Researcher: What is the target, and where does the binder sit?

Modeller: The target is KhpA, a bacterial RNA-binding protein. An 87-residue minibinder lays its second and fourth helices across a mostly helical site, hydrophobic in the middle and positively charged at the edges. All structures and binding changes here are computed, not measured.

Researcher: The target sequence is: MQAFLEYVVKGLVHHPEAITITPVEREGTTIYELRLHPEDVGKVIGRQGMTINAIRSLLVAGSAKKGLRCSLEIVEDKPAR

The starting binder, our first parent, is: PVEAFGRALDNADFNNPRGTLNRIVDTAKRVVLETDDSSPRAYHRTIRRGIRLTERLARRIEHSSDPNVRLVLDILRELIKFFKQFL

Predicted complex (target, then binder):
């Protein structure tokens, strides 16, 4: 599922080179931590969260088909200053 | 399930993009999850049909400047990538 997320998110953003997806294993679930340029956060979230909701829903369904549990989080490394 | 997906695409209402996207994404998930996969060839044919239906709508609307249409188009491109995971 990481390749799917990379492919999707890179198509949505202005700074694809700034994207980092880090798989983190937590209690049988793979959490994909998405880091991206601050300018692009709104593009991935979309109007009223419709884009990120679609991506998350597709990730959950696709991982379930493959017998896996996956989740997606947008991560900020540090509080904005 | 691919018939329901095709109907969701055909009934897209760009004045209600949230409802349209909910139906399209939900029926796309059902194509993957509910299509009989006992025959890999038949399953892949159904997945490829889902891709073709999605591409047809995307081509029809790809030149629109309407923000609601652009939002739907972006999700259609994501759906094509999603379906390809199961080929």

How does the mutant with K29F and F86T fare?

Modeller: It ranks lower. In the parent, binder K29 hydrogen-bonds to target S57, and binder F86 rests against target G62, K65 and K66. The mutant has no reliable pose, so the fate of those contacts is unknown.

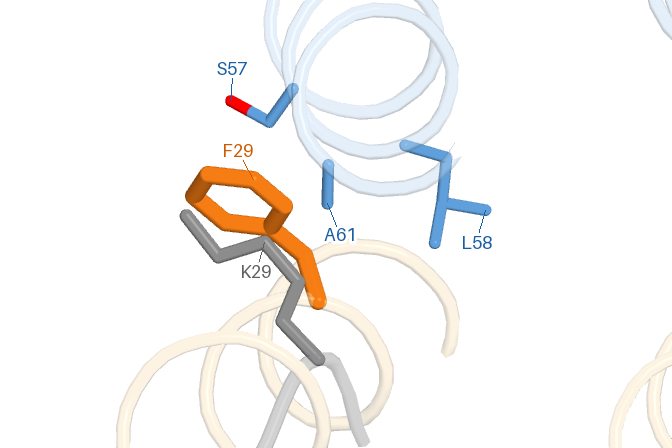
K29F beside target S57, L58 and A61, with the old side chain gray, the new one orange and target residues blue. Throughout, dashed lines are the polar contacts of just the one model drawn; the text goes by what most predictions agree on, which may be fewer bonds.

Researcher: What about V32I, in helix 2?

Modeller: It scores below the parent. The valine touches target K65, and an extra carbon may crowd that spot, though the mutant cannot be placed with confidence.

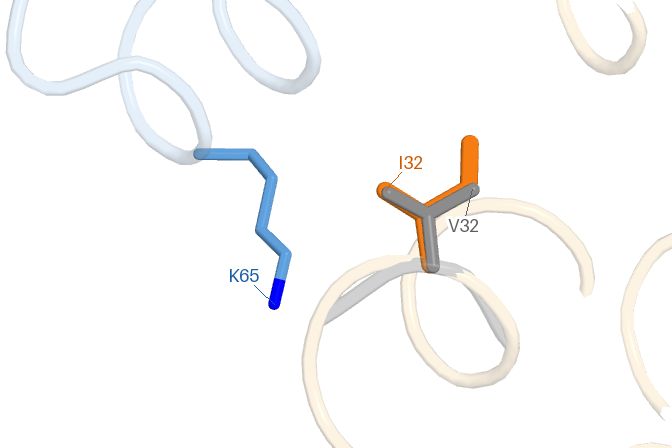
V32I overlaid on the parent's pose, near target K65.

Researcher: And L33M with F86P?

Modeller: The modelled interface deteriorates sharply. Both original residues touch target K65. Proline may disturb the end of helix 4, but no dependable pose emerges, and neither substitution can be singled out.

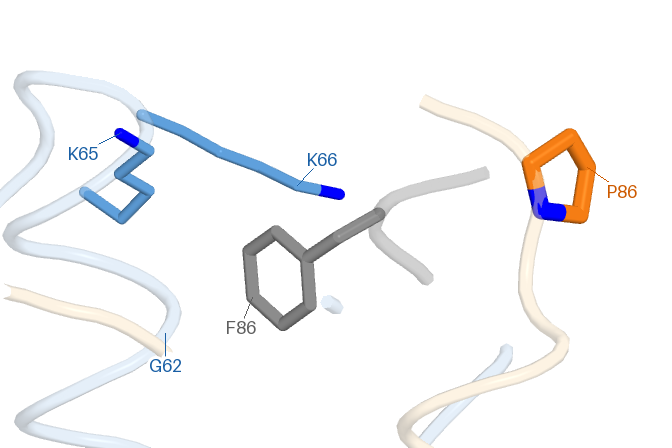
F86P overlaid on the parent's pose, near target G62, K65 and K66.

Researcher: R18K with L33F?

Modeller: This mutant ranks far lower. Binder R18 hydrogen-bonds to target Q48 and lies against target M50, while binder L33 meets target K65. Shorter reach or added bulk could matter, but the new arrangement is uncertain.

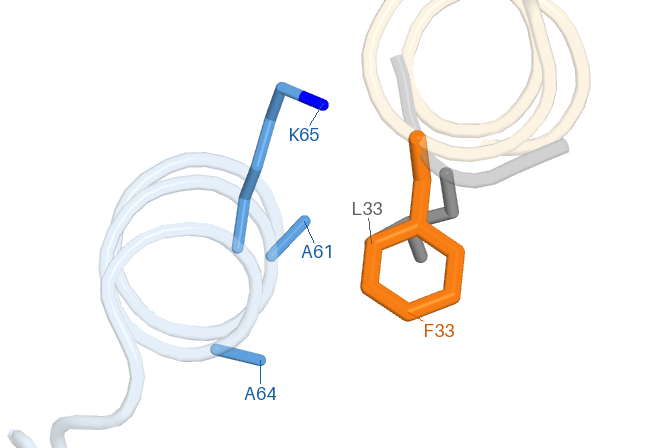
L33F beside target A61, A64 and K65.

Researcher: What does E78I do in helix 4?

Modeller: The modelled interface improves greatly, and this becomes the parent. Glutamate sits against hydrophobic target V8 and I55. Isoleucine keeps both and adds target F4, probably also avoiding the cost of burying a charge.

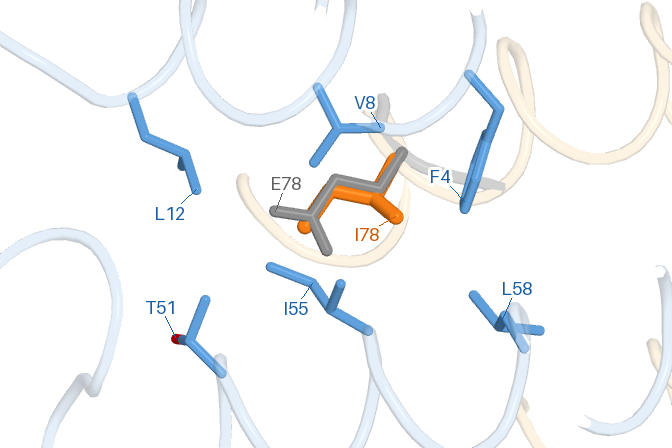
E78I among target F4, V8, I55 and their neighbours.

Researcher: R18L with F82H?

Modeller: It scores far below the parent. Binder L18 keeps target M50 but loses the hydrogen bond to target Q48. Binder H82 retains target F4 and L58 but not G62, and its polar ring may suit that oily patch poorly.

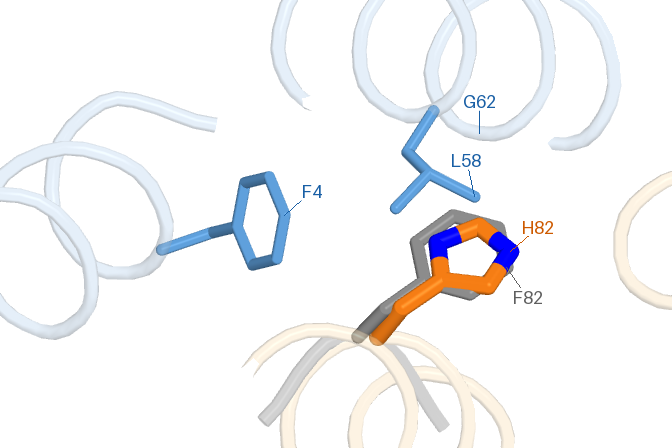
F82H beside target F4, L58 and G62.

Researcher: How about I78M with F86Y?

Modeller: That is expected to be a weaker binder. Methionine trades target F4 for L12, while tyrosine keeps target K65 but loses G62 and K66. Either change could be responsible.

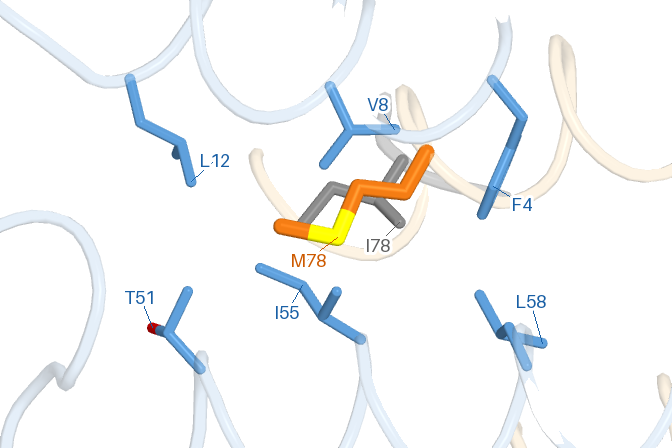
I78M among target F4, V8, L12 and I55.

Researcher: And V32Y?

Modeller: It underperforms badly in silico. Tyrosine adds contacts with target A61 and G62, including a hydrogen bond to the latter's backbone, but binder F86 loses target G62, K65 and K66. The new ring appears to displace a more valuable one.

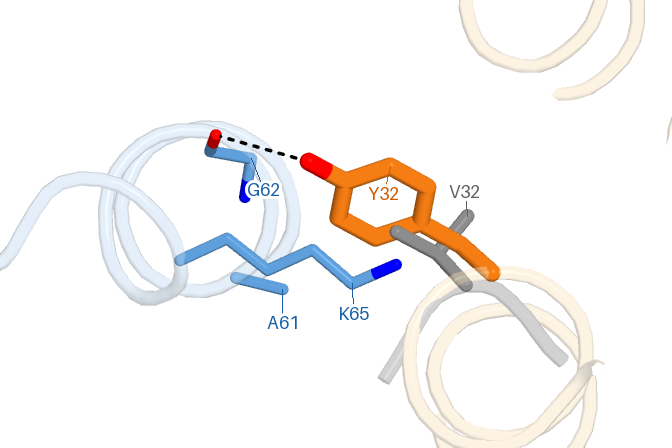
V32Y beside target A61, G62 and K65.

Researcher: R18L with K81M?

Modeller: It ranks about level, so the parent stays. Methionine, like lysine, lies along target F4, Y7 and V8. The hydrogen bond to target Q48 disappears again, suggesting that it is dispensable and that F82H drives the earlier drop, unless K81M compensates here.

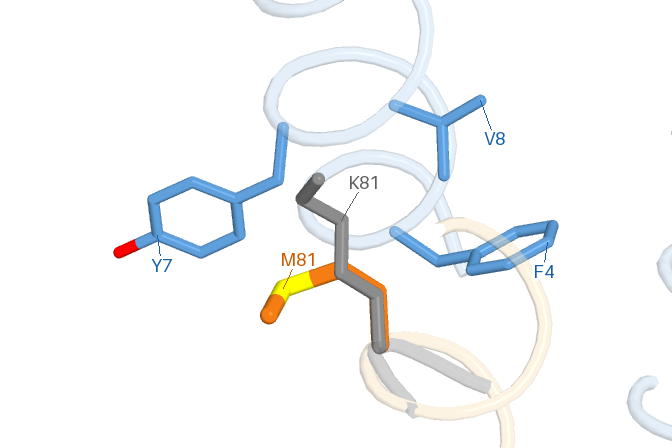
K81M beside target F4, Y7 and V8.

Researcher: What happens with I78W?

Modeller: The modelled interface deteriorates. Tryptophan reaches target L12 and T51 but leaves F4, and binder I75 loses target T51 and A54. The ring seems too bulky here.

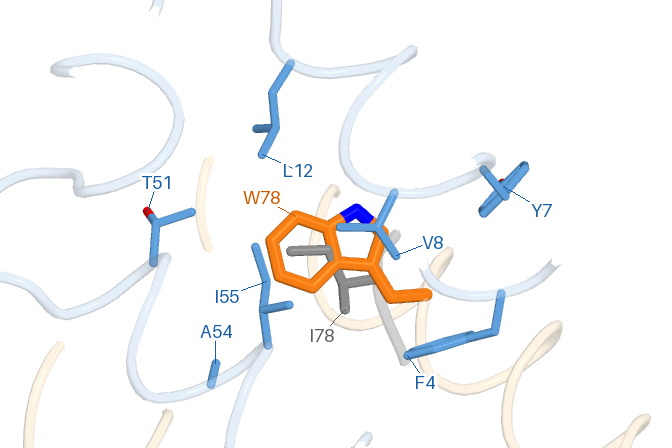
I78W among target F4, V8, L12, T51 and I55.

Researcher: L21I with D74T?

Modeller: This mutant scores above the parent and replaces it. Binder residue 21 now only grazes target M50, binder T74 brushes target L12 where aspartate has no steady partner, and binder I75 loses target T51 and A54. These contacts do not explain the gain.

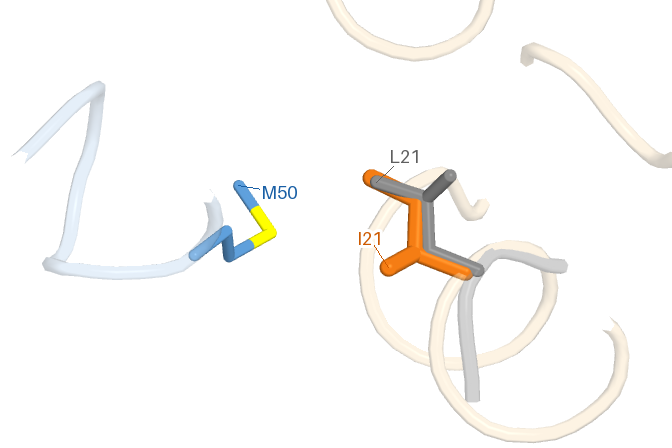
L21I beside target M50.

Researcher: And I78V with L79G?

Modeller: The ranking hardly moves, and neither is kept. Valine holds target F4 and V8 but loses I55, and glycine gives up target L58. Binder V25 picks up target A54, perhaps offsetting some of that.

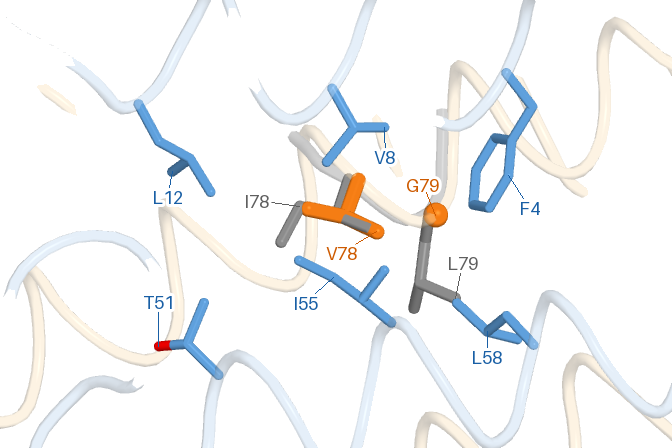
I78V and L79G near target F4, V8, I55 and L58.

Researcher: I21A with L71Y?

Modeller: It ranks lower. Alanine loses a faint touch on target M50, while tyrosine meets that methionine as leucine does. The contacts offer no clear cause.

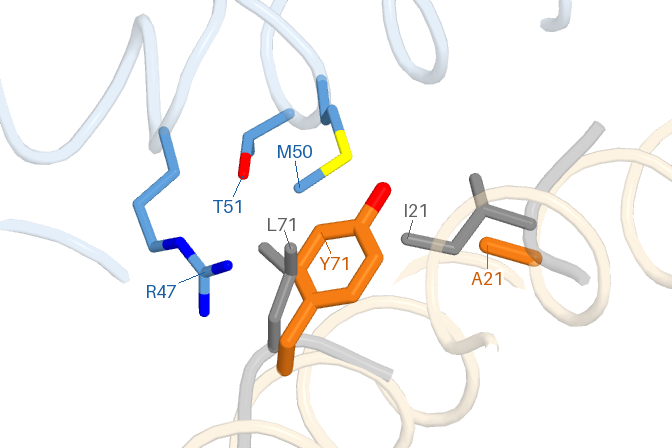
L71Y and I21A near target R47, M50 and T51.

Researcher: What about I21V alone?

Modeller: It scores about the same, leaving the parent in place. Valine also loses the touch on target M50, so that contact probably contributes little.

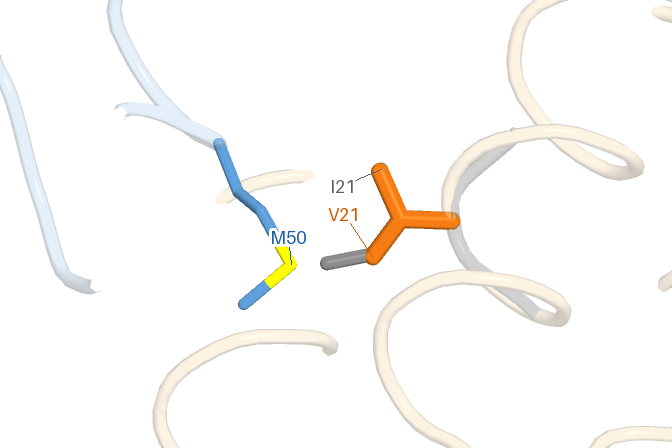
I21V beside target M50.

Researcher: V32Q with L71F?

Modeller: This is expected to be a much weaker binder. Phenylalanine adds target R47, but binder residues 32, 33 and 86 stop packing against target K65. New hydrogen bonds from the binder's backbone to that lysine apparently fail to compensate, though neither substitution is isolated.

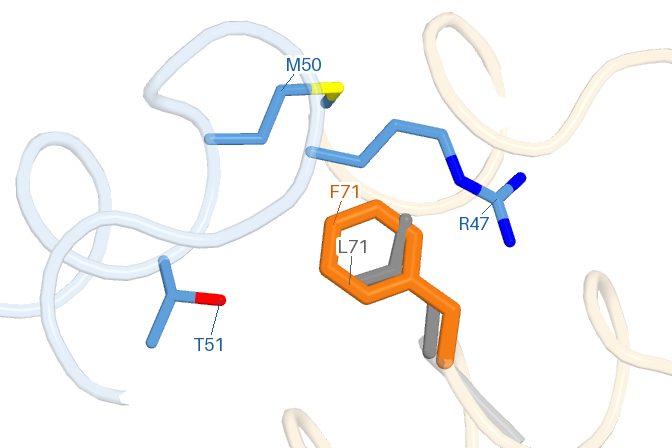
L71F beside target R47, M50 and T51.

Researcher: And P67E with K81Q?

Modeller: It outperforms the parent in silico and is carried forward. Proline scarcely reaches target R47, whereas glutamate forms a salt bridge with it. Glutamine preserves the contacts with target F4, Y7 and V8, and binder Q85 gains target M1. The charge pairing plausibly helps, but either substitution may contribute.

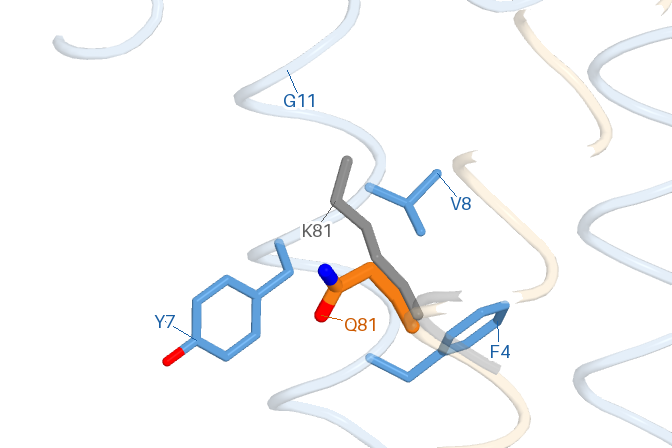
K81Q beside target F4, Y7, V8 and G11.

Researcher: Which design ranks highest overall?

Modeller: The one carrying L21I, P67E, D74T, E78I and K81Q, which scores far above the start and has a confidently predicted interface: PVEAFGRALDNADFNNPRGTINRIVDTAKRVVLETDDSSPRAYHRTIRRGIRLTERLARRIEHSSDENVRLVLTILRILIQFFKQFL

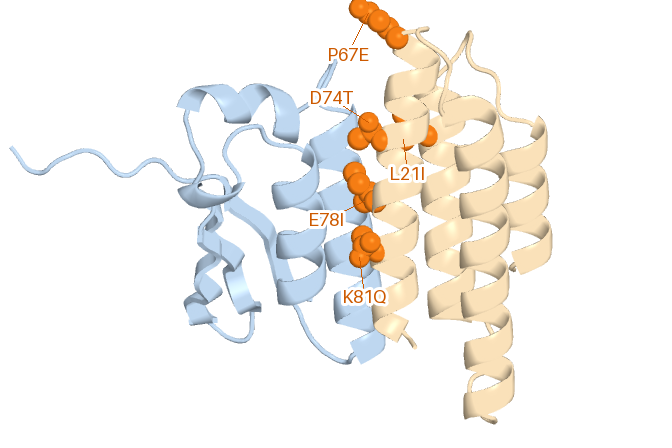
The final complex, with the target pale blue, the binder pale orange and side chains that differ from the start as orange spheres.

Researcher: What does this target want from a binder?

Modeller: The predictions most clearly favor a compact, branched hydrophobic side chain at binder position 78, facing target F4, V8 and I55. Isoleucine ranks above both glutamate and tryptophan. Binder F82 and F86 extend that surface toward target L58, G62 and K65, and look worth keeping, although their replacements all come paired with other substitutions. Binder position 32 favors valine, which sits with L33 against target K65 and leaves room for binder F86.

At the edges, the favored design offers acidic side chains to basic ones, with binder E67 meeting target R47 and binder D37 meeting target K65. Binder positions 18, 21, 79 and 81 appear more tolerant. The predictions argue against putting charge into the hydrophobic centre, and against bulk that gains contacts of its own while costing neighbours theirs.